# Fitting a minibinder to an acidic helix and loop

How does a protein hold on to a surface that mixes charge with small nonpolar patches? Aspartates want water or a positive partner, while prolines and glycine offer only modest surfaces to cover. That is the problem at this site on our target, the abasic site processing protein from Gammaproteobacteria. The structures and binding outcomes here are all computed; none is measured.

The target: MCGRFNVSDSPALQSLLDELGIDIGPVEPRYNIAPTEAVITLYQQDEQAAMREMRWWLTPRWAKAPSQKYSMFNARAETVASSRAFAQPFKTQRAIVPASSFVEWQRSADQKQPYLIAPQNNLLLFAAIWEHWQGDDQEIFSCAVLTCDAVPSFAHVHHRQPLMLPLEAVGVWLDPARAGEDVQHYLQPSLPAPLCVEAVDTSINNARNKVAPVPVGEKEWLAE

The starting binder, 63 residues long: ETFEEKAKRLYKNAVEATEKAIKALLDGKASDEEKEDAVLMAIIATRKLGRALKRGYEEALAQ

Predicted starting complex, target first:
Amino acid sequence: MCGRFNVSDSPALQSLLDELGIDIGPVEPRYNIAPTEAVITLYQQDEQAAMREMRWWLTPRWAKAPSQKYSMFNARAETVASSRAFAQPFKTQRAIVPASSFVEWQRSADQKQPYLIAPQNNLLLFAAIWEHWQGDDQEIFSCAVLTCDAVPSFAHVHHRQPLMLPLEAVGVWLDPARAGEDVQHYLQPSLPAPLCVEAVDTSINNARNKVAPVPVGEKEWLAE
Amino acid sequence: ETFEEKAKRLYKNAVEATEKAIKALLDGKASDEEKEDAVLMAIIATRKLGRALKRGYEEALAQ
């Protein structure tokens, strides 16, 4: 389950934004981003890619009010197309949440060890969906990140992973007019690039600690 | 955002990225990856500025 990630600026991120025609300037580092926080969300509107910071906790369009009763920050790729909350935005409101790395916890009998997972170029593209909820006196732009089963090489860390897109998928994924088999193809578990997995200090277990992860173990490179 | 505002903002971004690249290249402790990333960021920022100025020129000719 992806519930923590980091964002920092990088040539890969800026190159992607430039290719999409999105100009948000330098990106300040943000660490230990957790559900309910606003996150950089890339989407398409009027045939143009755009960026908005959206709340990482999706509010369905039909909801009477925002709610935290159910966990709405992740959407399982296996059921997203038929989910009561997620099917509608999955059809035409797909998005990308860029990250430089994410954190998962490996559980054992008496330990819960956080690991930092990152590609060499510091850019991951989380598949996501978004909604524009409008109430009487407020409106909320919100998103959920898609998750999938871990690929075999990652399964020793955690049984789930974020659904990560390769760069060539960006155009199809963001295009509201593309549907059906075109986007369903990208719902399969995969790694878009080799990932470095590294144990880090438990200081990041508390979501309020907005500090860079501190390595405490050896690096391991995974490939699909 | 006006053309003037956008161009000045992109110029400021390019100057900052260039200064960071110079610092990284002169820093005895920066890794090869840090140097390469800083230089690439400066190249990207400069390219964005150039493209915006080119579009502004083209729009001026179209009027």

Two binder helices meet the site. Helix 1 faces the target's loop from D23 to P26. Helix 2 lies along the target's helix from P11 to D18, with binder M41 also reaching target D9 and S10. This is our first working design, and every mutation is in the binder.

## N13E and K48R

N13, on helix 1, rests against target P26, while K48, on helix 2, hydrogen-bonds to target Q14 and touches D18. The variant is predicted to bind far worse. It has no reliably modelled placement, so contacts cannot tell us which mutation is responsible.

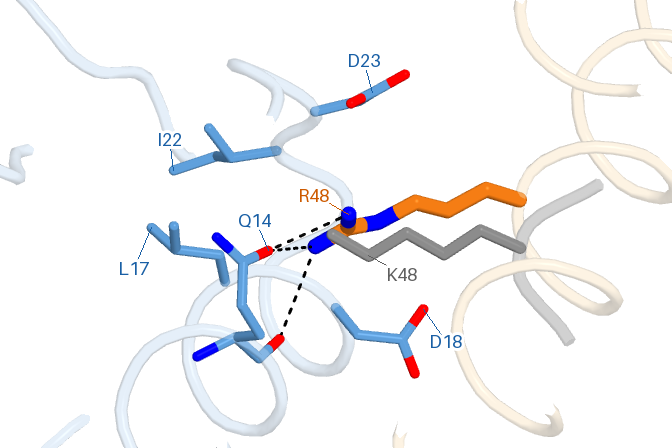
K48R, with the old side chain gray and the new one orange, near target Q14, D18 and D23 in blue. Each close-up shows one of several predicted models, with close polar atoms joined by dashes; the text counts only contacts that most of the models share.

## N13E and L26Q

Now the same change beside target P26 comes with one at L26, a helix 1 residue with no lasting target contact. Predicted binding is about unchanged, and we keep the working design. E13 still touches P26, though its charge sits near the target's similarly charged D23. That tolerance suggests the previous loss comes from K48R or its pairing with N13E.

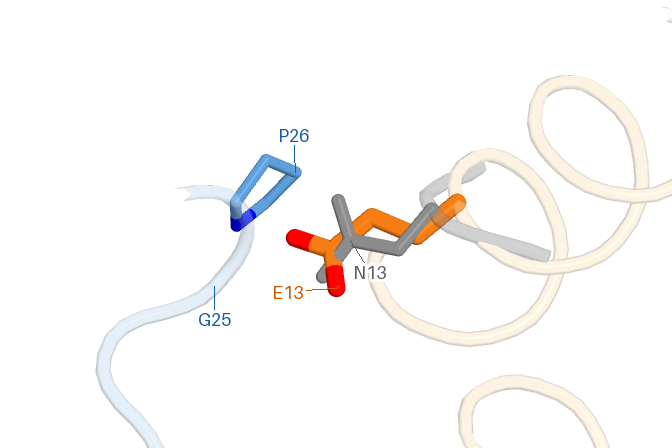
N13E beside target G25 and P26.

## R9N and I44H

R9, on helix 1, forms a salt bridge with target D23, and I44, on helix 2, covers target P11, Q14 and S15. The calculation strongly disfavors this variant and settles on no dependable arrangement. Losing a charge pair while putting a polar ring against proline could explain it.

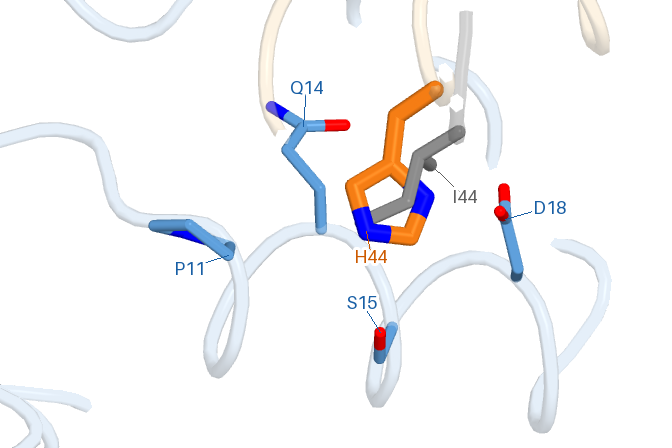
I44H with target P11, Q14, S15 and D18.

## D37R, I44R and E58Q

All three lie on helix 2, where D37 and I44 touch target P11 and E58 has no regular partner. Predicted binding falls sharply, leaving the binder's position uncertain. A long, charged arginine may suit the nonpolar contact at 44 poorly, but the mutations are not separated.

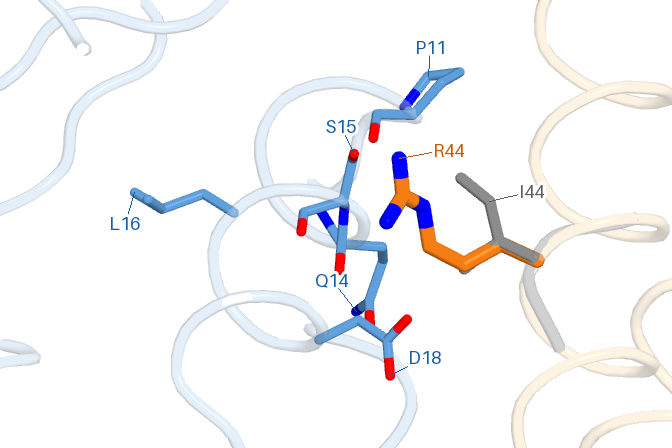
I44R, overlaid on the working design's pose, near target P11, Q14 and S15.

## R9M and N13F

Here we replace both R9, the partner of target D23, and N13, the neighbor of target P26. This variant is predicted to bind better and becomes the working design.

M9 lies against target I24 and G25, and F13 spans Q14, G25 and P26. Glycine leaves its backbone accessible, so nonpolar side chains plausibly fit closely here. Meanwhile, binder R55 takes over the salt bridge to D23, and K48 moves its hydrogen bond from target Q14 to the backbone of I22. Neither mutation can claim the gain alone.

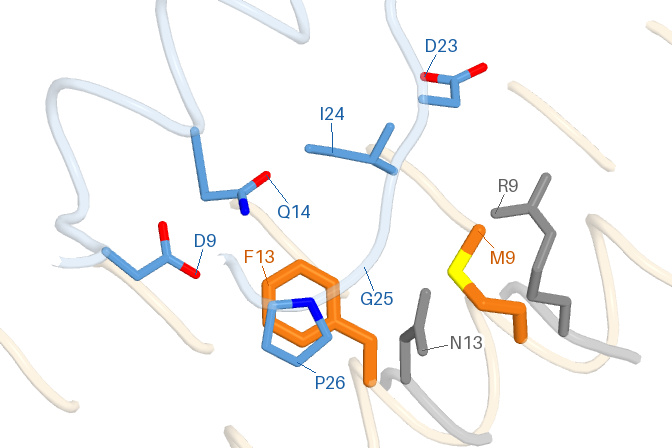
R9M and N13F with target Q14, I24, G25 and P26.

## F13N and A52H

F13 now covers target Q14, G25 and P26, whereas A52, on helix 2, makes no consistent contact. The pair is disfavored by the calculation. N13 only grazes G25 and P26, and H52 finds no partner. Binder M9 loses target I24, R55 loses its salt bridge, and K48's hydrogen bond returns to Q14. The ring probably helps seat the whole loop.

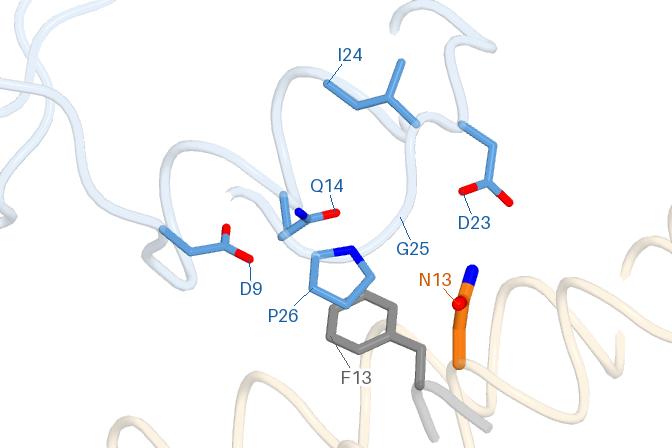
F13N near target Q14, G25 and P26.

## M9N, E33L and K48Y

M9 touches target I24 and G25, and E33, on helix 2, brushes target Q120. K48 pairs with target D18 and hydrogen-bonds to the I22 backbone. The result is predicted to bind much worse, with no trustworthy complex. Tyrosine cannot supply lysine's charge, and asparagine offers less nonpolar surface than methionine; either could matter.

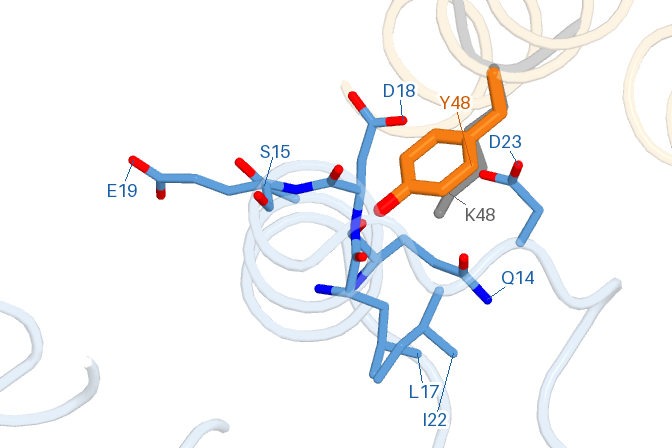
K48Y, overlaid on the working design's pose, near target Q14, D18 and I22.

## F13E and K48R

These mutations replace the ring over target G25 and P26 and the lysine paired with target D18. The calculation heavily disfavors them and cannot place the binder reliably. Glutamate gives up the aromatic surface, and arginine, although still positive, may not fit where lysine's compact tip does.

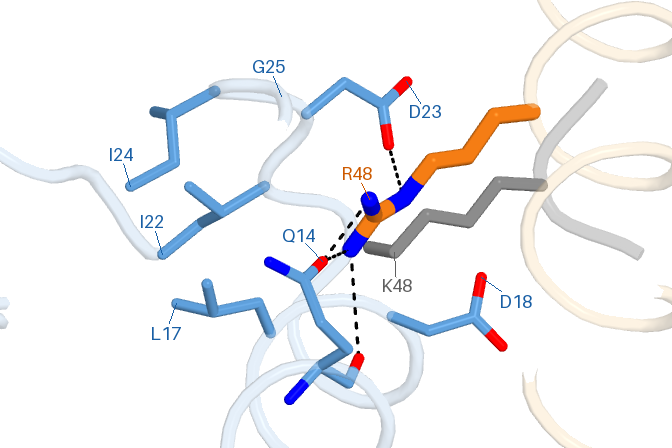
K48R among target Q14, D18, I22 and D23.

## F13E, E19Q and K48R

We take those changes at the target's loop and D18 again, and also neutralize E19, a helix 1 residue without a stable contact. Binding is again predicted to be far worse, and the geometry is unresolved. Removing a negative charge elsewhere apparently cannot compensate.

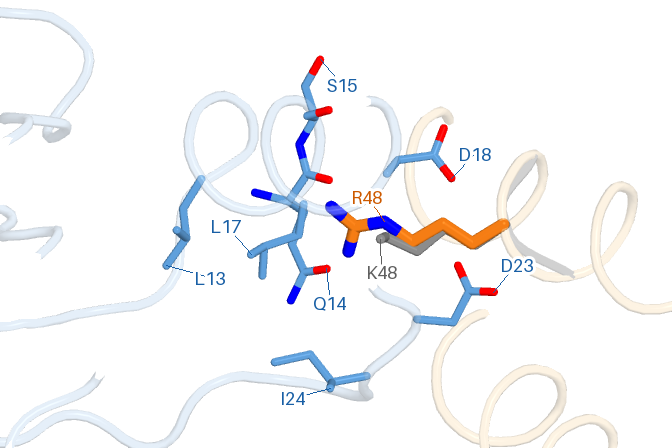
K48R, superimposed on the working design's pose, with target Q14, D18 and D23.

## L10F and D37R

L10, on helix 1, only skims target D23 and I24, and D37 sits against target P11. The calculation favors this variant, so both mutations join the working design.

F10 makes fuller contact with D23 and I24, and R37 stays on P11. Binder K48 trades the I22 backbone for a hydrogen bond to target Q14, while I44 loses Q14 and S15. The larger ring may fill a gap, and removing an acid may suit this acidic site.

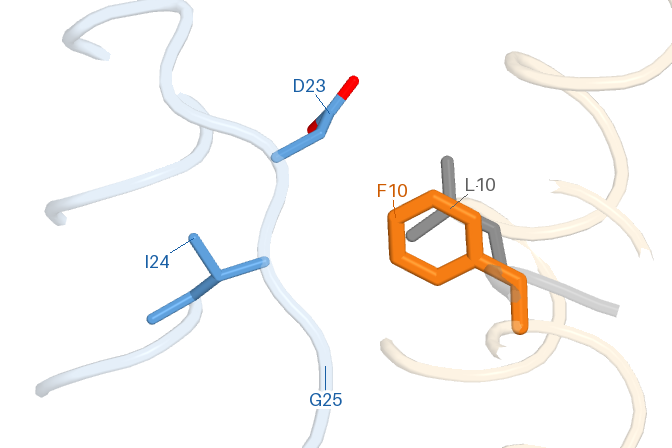
L10F beside target D23, I24 and G25.

## F13E and K48R alongside F10 and R37

In this setting, F13 still covers target Q14, G25 and P26, and K48 engages Q14 and D18. The variant is predicted to bind far worse, and the binder shifts. E13 keeps only P26. R48 hydrogen-bonds to Q14 but leaves D18 for target D23 and G25. Binder I44 gains contacts, while M9, F10 and L40 each lose some. Conserving the charge at 48 seems insufficient to preserve the arrangement.

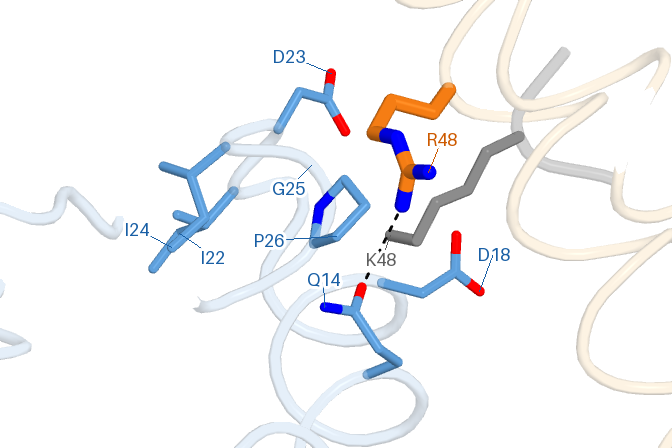
K48R with target Q14, D18, D23 and G25.

## E1R, R37H and I44L

E1, at the binder's N-terminus, has no steady partner; R37 and I44 both touch target P11. This combination is predicted to bind better, and we carry all three forward.

R1 brushes target D23 and I24, H37 covers S10 and P11, and L44 stays on P11. Binder K6 gains a salt bridge to D23, and K48 adds a hydrogen bond to the Q14 backbone, although F10 loses I24. Better charge matching or a subtly different fit around the proline could be responsible.

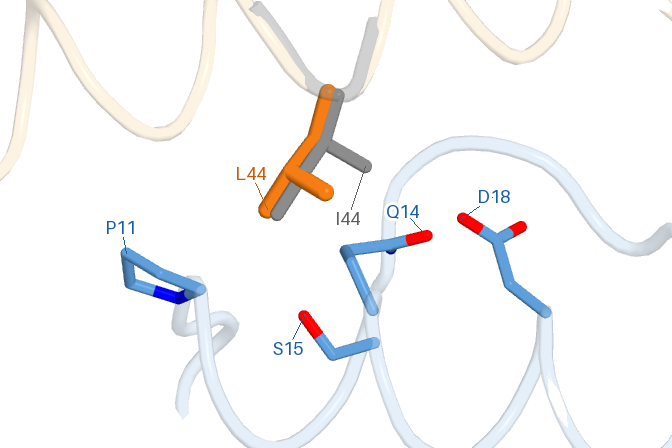
I44L near target P11, Q14, S15 and D18.

## F10Y and L44Q

F10 leans on target D23, and L44 on target P11. Predicted binding gets worse. Y10 hydrogen-bonds to D23 and reaches G25, but Q44 leaves P11 for Q14 and S15, and binder K48 and R55 lose their salt bridges. The new hydrogen bond apparently does not repay those losses.

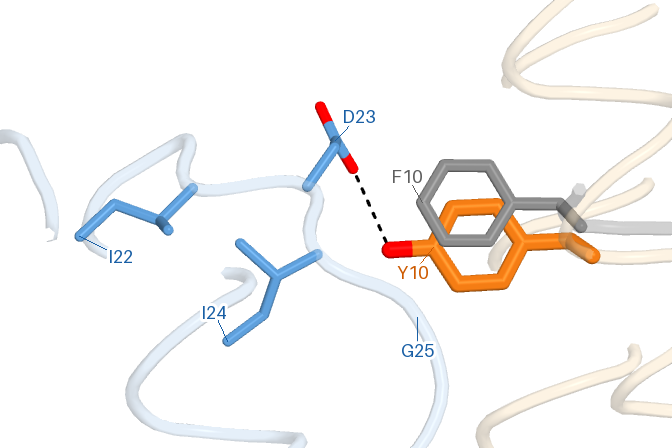
F10Y beside target I22, D23, I24 and G25.

## K20E, H37R and L44Y

K20, on helix 1, has no persistent contact, H37 touches target S10 and P11, and L44 touches P11. The variant is strongly disfavored by the calculation.

E20 remains unengaged, and R37 keeps only P11. Y44 covers P11, Q14 and S15 and hydrogen-bonds to S15, yet binder K48 loses its bond to the Q14 backbone and its packing against D18. The bulky tyrosine may unsettle that neighbor, though the other mutations could contribute.

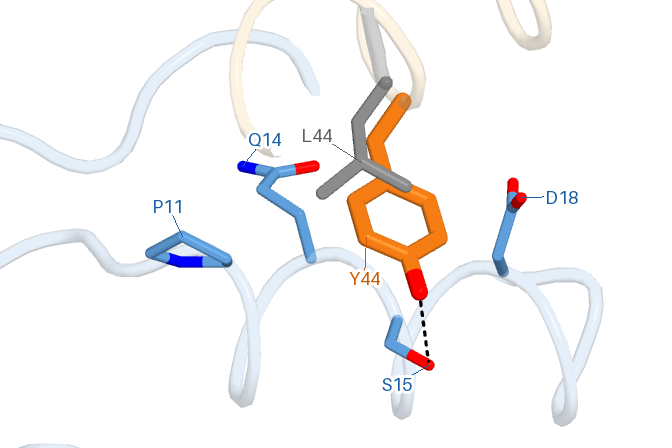
L44Y with target P11, Q14, S15 and D18.

## H37K and K48Y

H37 sits over target S10 and P11, while K48 holds target Q14 and D18. The prediction is for much worse binding, with no credible placement to inspect. Losing lysine's salt bridge and hydrogen bonds is a likely cause, consistent with the earlier K48Y variant.

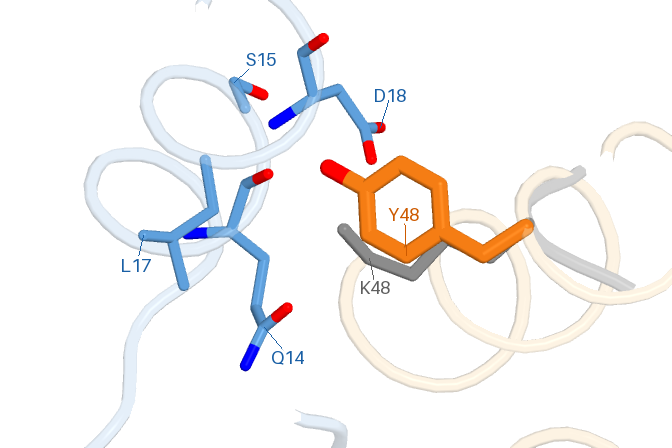
K48Y, overlaid on the working design's pose, near target Q14, S15, L17 and D18.

## What this target wants

The best design is the one produced by E1R, R37H and I44L. Relative to the start, it carries E1R, R9M, L10F, N13F, D37H and I44L, and it is predicted to bind far better, with a confidently modelled interface.

Its sequence: RTFEEKAKMFYKFAVEATEKAIKALLDGKASDEEKEHAVLMAILATRKLGRALKRGYEEALAQ

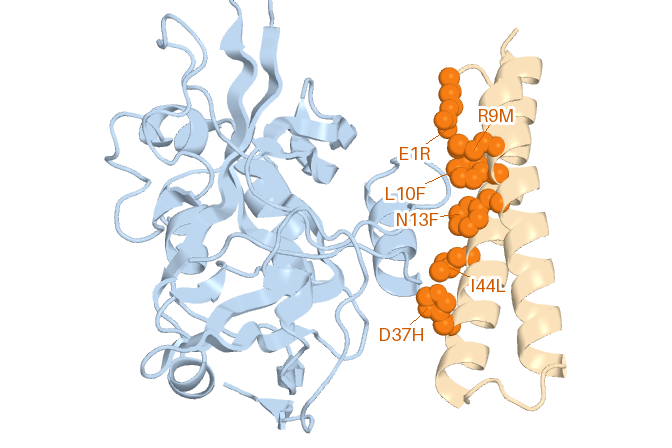
The final complex, with the target pale blue, the binder pale orange and the mutated side chains as orange spheres.

The predictions favor nonpolar cover for the target's prolines and glycine, with positive charges beside its aspartates. Binder M9, F10 and F13 cover the target's loop. L40, M41 and L44 gather around target P11, joined by the more tolerant position 37. Binder K48 and R51 pair with target D18, K6 and R55 pair with D23, and K48 also hydrogen-bonds to Q14.

Because the mutations always come in groups, advice about single binder positions remains an inference. Still, the predictions favor an aromatic ring at 13, an aliphatic side chain at 44 and lysine at 48. They argue against trading that ring for asparagine or glutamate, putting polar or aromatic residues at 44, or replacing that lysine with tyrosine or even arginine.